The target is a protein from Actinomycetes belonging to the Fe-S metabolism associated domain subfamily.

Target sequence: MPPSIPLALAEIIDDFQALEEKERLQLLLEFSRTLPPLPDRLANHLELLEQVVECQSPLFLTIEKADDGAVQLFFSAPAEAPTTRGFASVLYEGLNGRSVAEILAVPDDMPENSV

Its binding site combines helices, strands and loops, with a largely hydrophobic middle and charged residues along the margins. The binder is a 67-residue minibinder that lays its first helix across this surface, while its second helix touches one edge.

Starting binder sequence: QELKRLIDAIETLFELVFNYNFNHLVYVIKLLLVKDDPEIKEKIKEKFKEFKKRFLKKFEKFLKKLQ

All structures and binding effects described here are predicted by computation, and none has been measured. Each design is made from, and compared with, the best one so far, called the reference. Mutation positions always refer to the binder.

## Design 1: position 33

Changing L to M at position 33 makes the design rank lower than the starting reference. The leucine sits in a hydrophobic pocket formed by target I63, V71, V100 and I103. Methionine reaches target L104 but loses V71, which suggests that a flexible, unbranched chain fills this pocket less well.

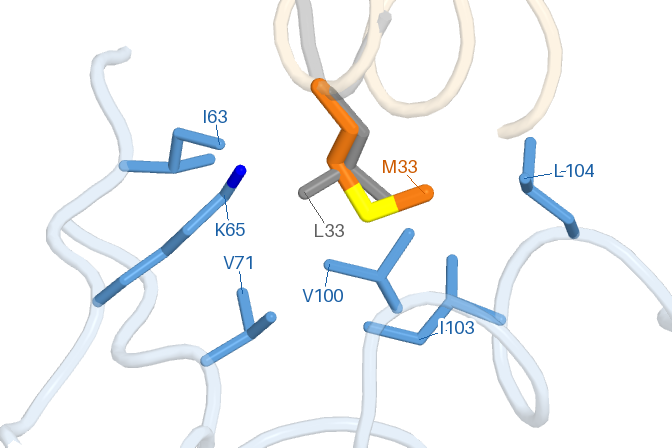
The L to M mutation at position 33 near target I63, V71, V100, I103 and L104, with the old side chain gray, the new one orange and target residues blue. In every panel, a dashed line is a polar contact in that particular model; the text follows the consensus of the predictions, so the two can differ.

## Design 2: positions 22, 25 and 30

With F to Y at position 22, L to V at 25 and K to R at 30, the design scores far below the reference. In the reference, binder F22 and L25 meet hydrophobic residues including target L91, while binder K30 hydrogen-bonds to the backbone of target V106 and pairs with D108. The mutant cannot be placed reliably, so the responsible mutation is unknown.

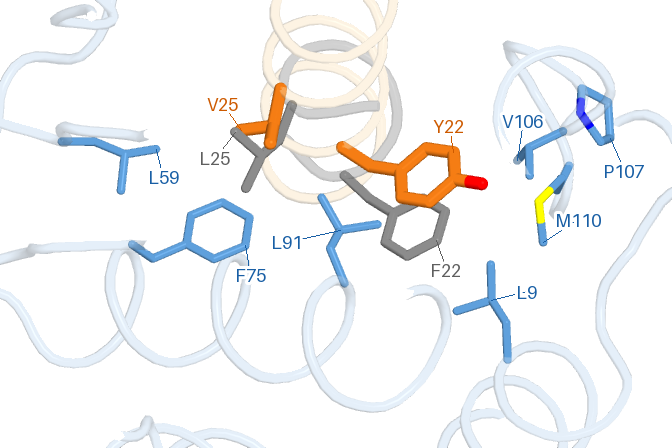
F to Y at position 22 and L to V at 25, with target L9, L59, F75, L91 and M110.

## Design 3: positions 19 and 33

N to T at position 19 and L to W at 33 are together predicted to be very harmful. The asparagine hydrogen-bonds to the backbone of target M110, and the leucine occupies the pocket beside target I63. No dependable complex emerges for the mutant. Tryptophan may be too bulky for that pocket, although the threonine could also contribute.

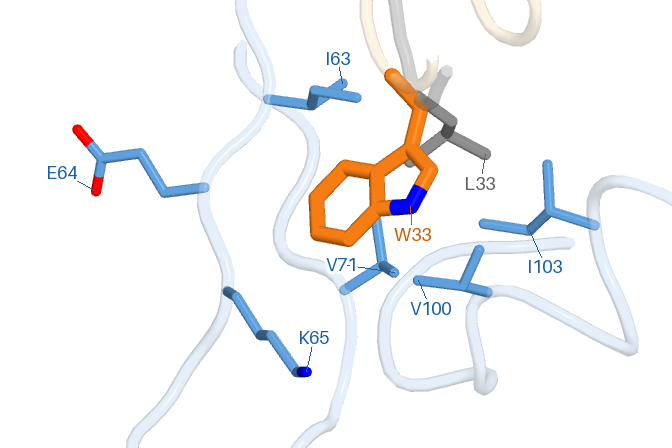
L to W at position 33, with target I63, V71, V100 and I103.

## Design 4: positions 24 and 51

This design carries H to V at position 24 and F to W at 51, and it ranks higher. Valine still touches target E54 but gives up the histidine's hydrogen bond, while binder Y20 gains one to the E54 backbone. On the second helix, tryptophan rests against target D109 as phenylalanine did, and binder R54 loses its salt bridge there. These exchanges do not clearly explain the gain. Both mutations enter the reference.

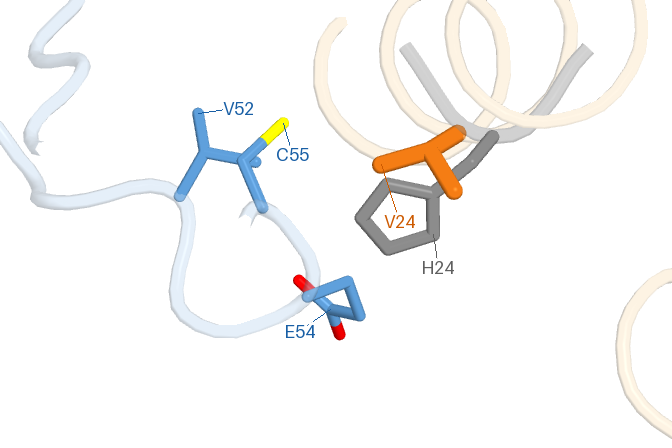
H to V at position 24, with target V52, E54 and C55.

## Design 5: position 47

The mutation of K to A at position 47 is predicted to be harmless, leaving the ranking about level. Alanine touches target D108 just as lysine did, so a long, charged side chain seems dispensable here in this background. The reference keeps its lysine.

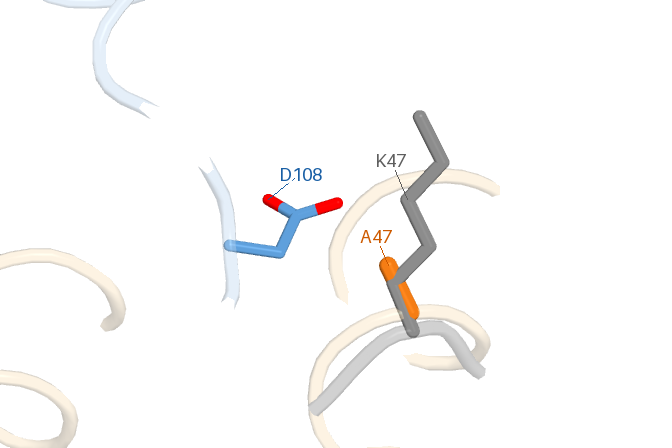
K to A at position 47, with target D108.

## Design 6: positions 27, 32 and 47

Combining Y to R at position 27, L to Y at 32 and K to I at 47 makes the design much less likely to bind, by the model. Arginine turns a glancing contact with target E54 into a salt bridge, and isoleucine stays against target D108. The new tyrosine hydrogen-bonds to target T62 but loses the leucine's contacts with E50 and L61. The added polar bonds may not repay the lost packing, though no mutation is isolated.

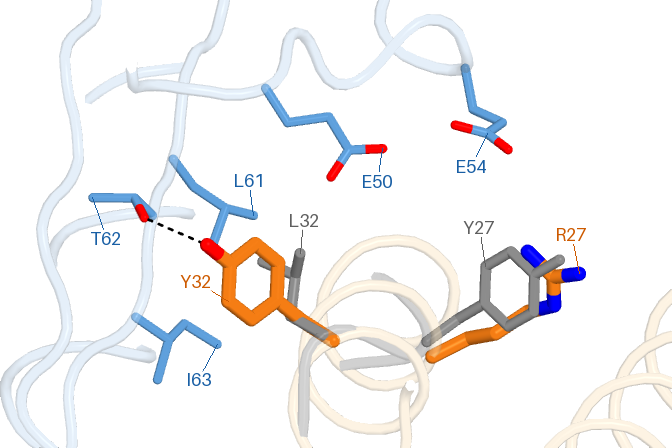
L to Y at position 32 and Y to R at 27, with target E50, E54, L61, T62 and I63.

## Design 7: position 28

With V to Y at position 28, the design scores above the reference. Tyrosine preserves the valine's contacts with target V52 and L61, extends to E54, and hydrogen-bonds to both E54 and the backbone of V53. A ring tipped with a hydroxyl plausibly suits this boundary between hydrophobic surface and polar loop. Binder Y20 loses its backbone hydrogen bond but now lies against target E54. This design becomes the reference.

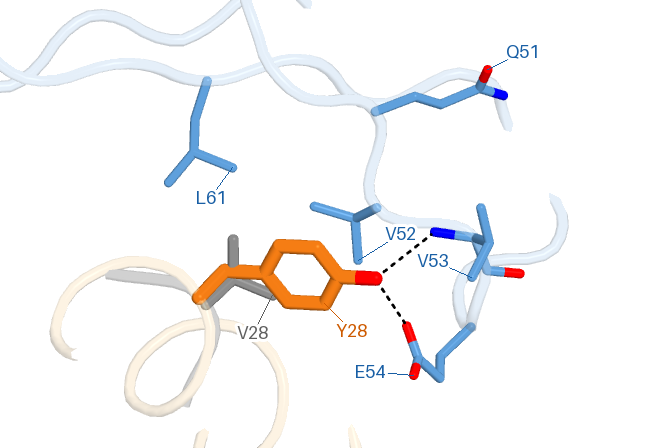
V to Y at position 28, with target V52, V53, E54 and L61.

## Design 8: positions 11 and 32

E to Q at position 11, paired with L to S at 32, ranks lower. Glutamine removes a negative charge near target E21, which would ordinarily be favorable. Serine, however, keeps only target I63 from the leucine's contacts with E50, L61, T62 and I63. This lost cover over the strands is the likelier cause.

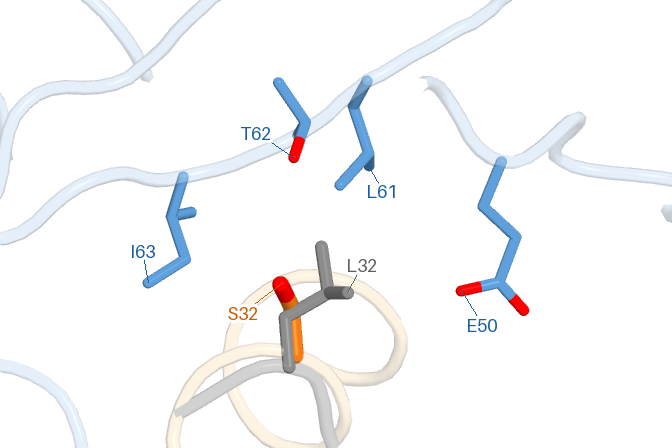
L to S at position 32, with target E50, L61, T62 and I63.

## Design 9: positions 15 and 27

Introducing E to R at position 15 and Y to E at 27 sends the design far below the reference. The original glutamate forms a salt bridge with target R24, whereas the tyrosine has no lasting target contact. Both mutations alter charge, but the model finds no trustworthy arrangement of the complex from which to judge either.

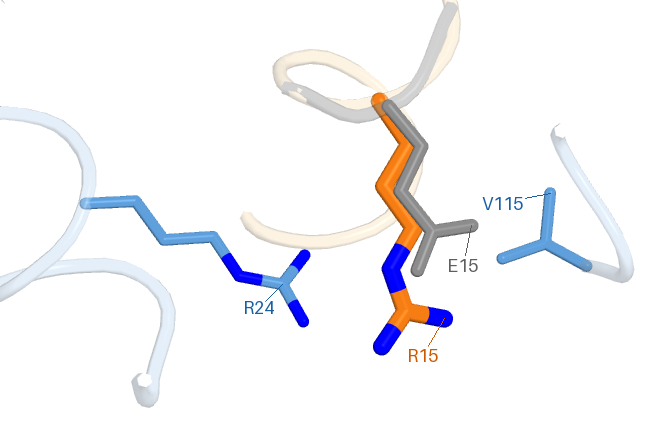
E to R at position 15, with target R24 and V115.

## Design 10: positions 19 and 65

N to S at position 19 and K to Q at 65 are predicted to be harmless, with little change in rank. Serine trades the asparagine's contact with target P111 for a hydrogen bond to E112, apparently an even exchange. Position 65 makes no consistent target contact in either form. The reference is unchanged.

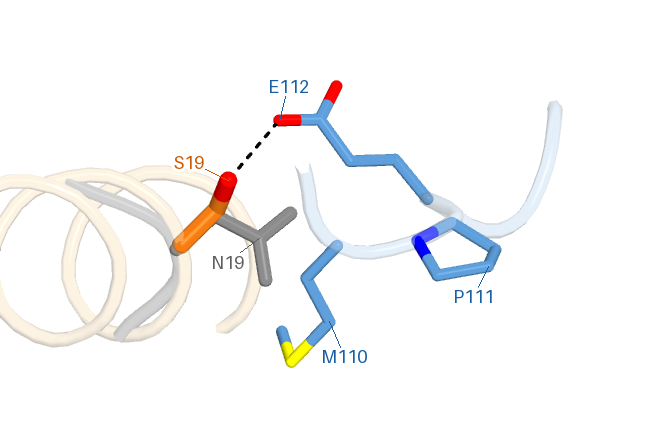
N to S at position 19, with target M110, P111 and E112.

## Design 11: positions 15, 19 and 47

Together, E to R at position 15, N to S at 19 and K to R at 47 make the design more likely to bind, by the model. R15 of the binder forfeits the salt bridge to target R24 and sits near that like charge, but reaches target E112 and V115. Serine shifts from target P111 to E112, and the arginine at 47 maintains the salt bridge with target D108. Binder L16 and F18 also gain contacts with the target's C-terminal tail.

Closer engagement of that tail may explain the gain, though no single mutation can be credited. Arginine at 15 is evidently tolerable, which casts suspicion on the glutamate at 27 in design 9. All three mutations are carried forward.

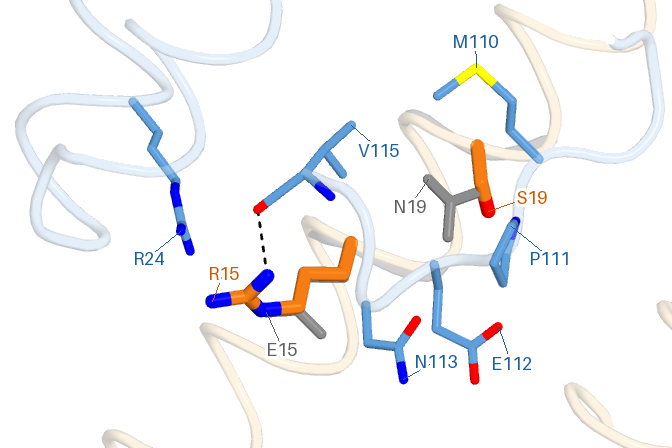
E to R at position 15 and N to S at 19, with target R24, P111, E112 and V115.

## Design 12: positions 18 and 25

The combination of F to L at position 18 and L to P at 25 ranks far lower. The smaller residue at 18 keeps target F87 and gains P111, but loses F16 and V115. Proline loses target F87 and, lacking a backbone amide hydrogen, probably distorts the main binding helix. Binder R15 and L16 also let go of the target's tail.

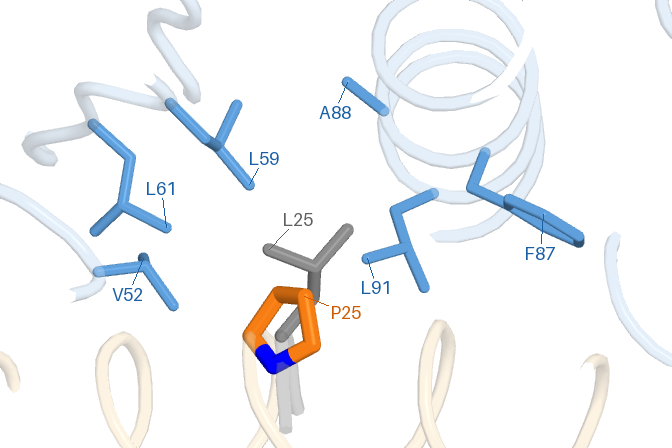
L to P at position 25, with target L59, F87, A88 and L91.

## Design 13: positions 16 and 22

L to V at position 16 with F to L at 22 is predicted to be harmful. Valine no longer holds target E112. The phenylalanine spans target L9, I13, L91, V106 and M110, whereas its replacement keeps only L91 and turns toward F87 and V90. Either shortened side chain could account for the decline.

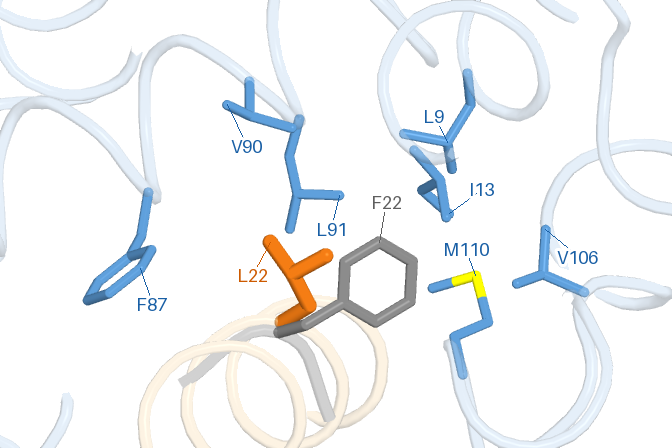
F to L at position 22, with target L9, I13, F87, V90, L91 and M110.

## Design 14: position 33

After the mutation of L to A at position 33, the design scores below the reference. Alanine touches target V100 and makes a backbone hydrogen bond to K65, but abandons I63, V71, I103 and L104. Taken with the methionine result, this suggests that the pocket prefers both the size and the branching of leucine.

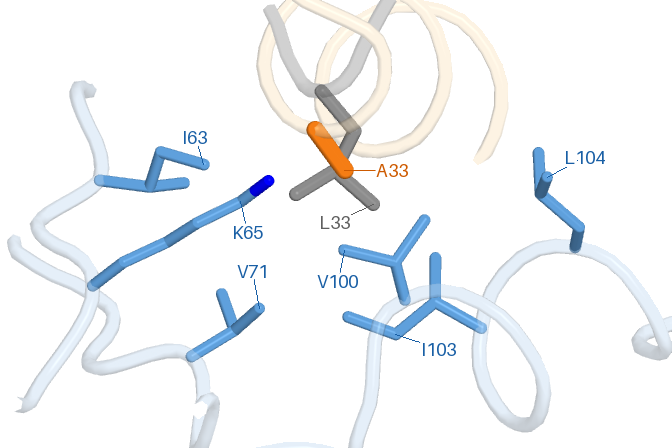
L to A at position 33, with target I63, K65, V71, V100, I103 and L104.

## Design 15: position 25

Changing L to M at position 25 leaves the design ranking about the same. Methionine preserves the contacts with target L59, F87 and L91 and adds A88. This hydrophobic patch appears more accepting of a flexible chain than the pocket around position 33. Leucine remains in the reference.

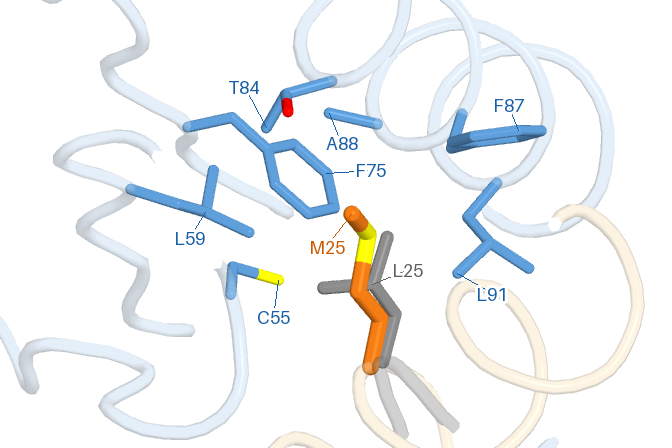
L to M at position 25, with target L59, F87, A88 and L91.

## Design 16: positions 14, 20 and 47

F to Y at position 14, Y to H at 20 and R to K at 47 are jointly predicted to be very harmful. The new tyrosine leaves target F16 and R24 and only grazes E21 and L25. Histidine loosens the contact with target E54, and lysine touches target D108 without a salt bridge. Since earlier references carry lysine at 47, the aromatic mutations seem the stronger suspects.

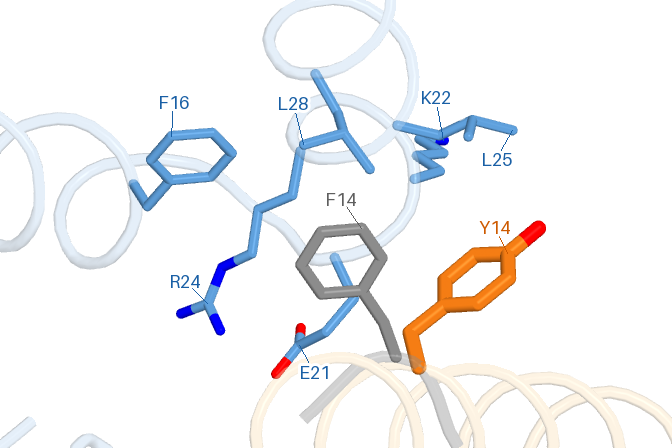
F to Y at position 14, with target F16, E21, R24 and L25.

## Design 17: positions 20, 30 and 32

With Y to E at position 20, K to R at 30 and L to F at 32, the design is far less likely to bind, by the model. Its placement is too uncertain to interpret. Glutamate could repel target E54, arginine could disturb the lysine's bonds to target D108 and the L104 and V106 backbone, and phenylalanine could crowd target L61 and I63.

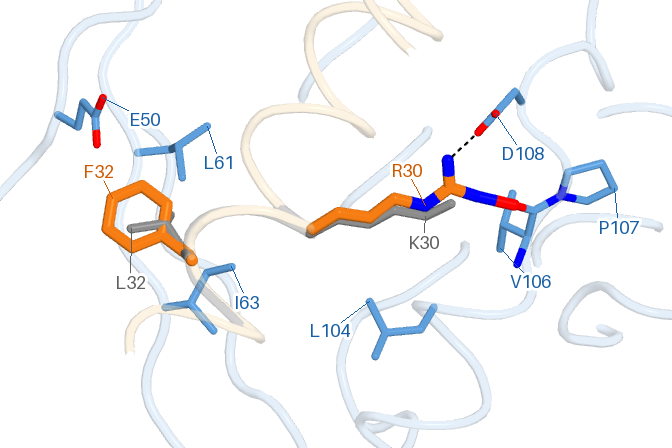
K to R at position 30 and L to F at 32, with target L61, I63, L104, V106 and D108.

## Design 18: positions 15, 22 and 52

A design with R to M at position 15, F to Y at 22 and K to Y at 52 scores far below the reference. Methionine touches target R24 instead of E112 and V115, and binder L16 and S19 also lose E112. The tyrosine at 22 drops target V106 and brings a hydroxyl into hydrophobic surroundings, while position 52 loses its salt bridge to target E54. Each could plausibly contribute.

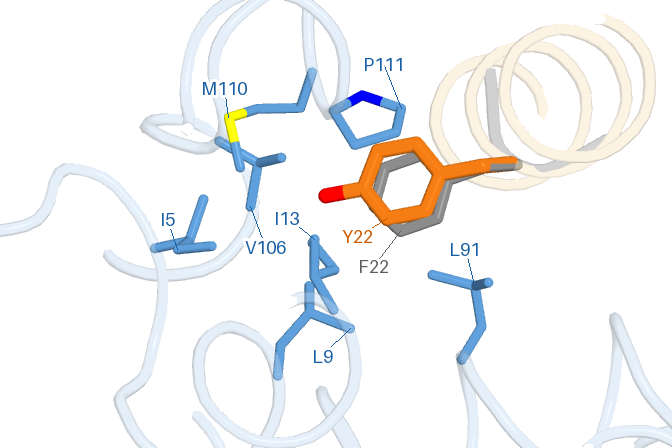
F to Y at position 22, with target L9, I13, L91, V106 and M110.

## The resulting interface

Design 11 is the best overall, ranking far higher than the start with a confidently predicted interface. It carries E to R at position 15, N to S at 19, H to V at 24, V to Y at 28, K to R at 47 and F to W at 51.

Final binder sequence: QELKRLIDAIETLFRLVFSYNFNVLVYYIKLLLVKDDPEIKEKIKERFKEWKKRFLKKFEKFLKKLQ

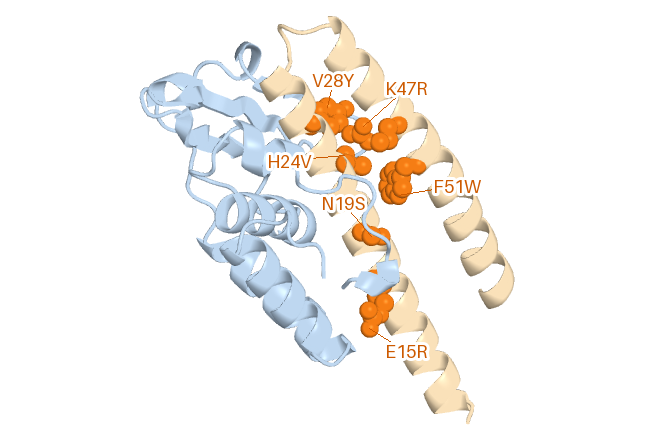
The final complex, with the target pale blue, the binder pale orange and side chains that differ from the start as orange spheres.

The predictions favor a hydrophobic face along the binder's first helix: phenylalanine at 14 and 18 against target F16, phenylalanine at 22 and leucine or methionine at 25 around target L91, and leucine at 32 and 33 beside target I63. At the margins they favor tyrosine at 28, where it can both pack and hydrogen-bond near target E54, and lysine at 30 toward target D108 and the adjacent backbone. Arginine at 15 and serine at 19 face the target's tail and help as a set with arginine at 47.

They disfavor methionine or alanine at 33. On the less certain evidence of combined mutations, it also seems best to avoid hydroxyls on the rings at 14 and 22, smaller residues at 18 and 22, proline at 25, aromatic residues at 32 or 33, serine at 32, arginine at 30, and acidic residues at 20 or 27 near target E54.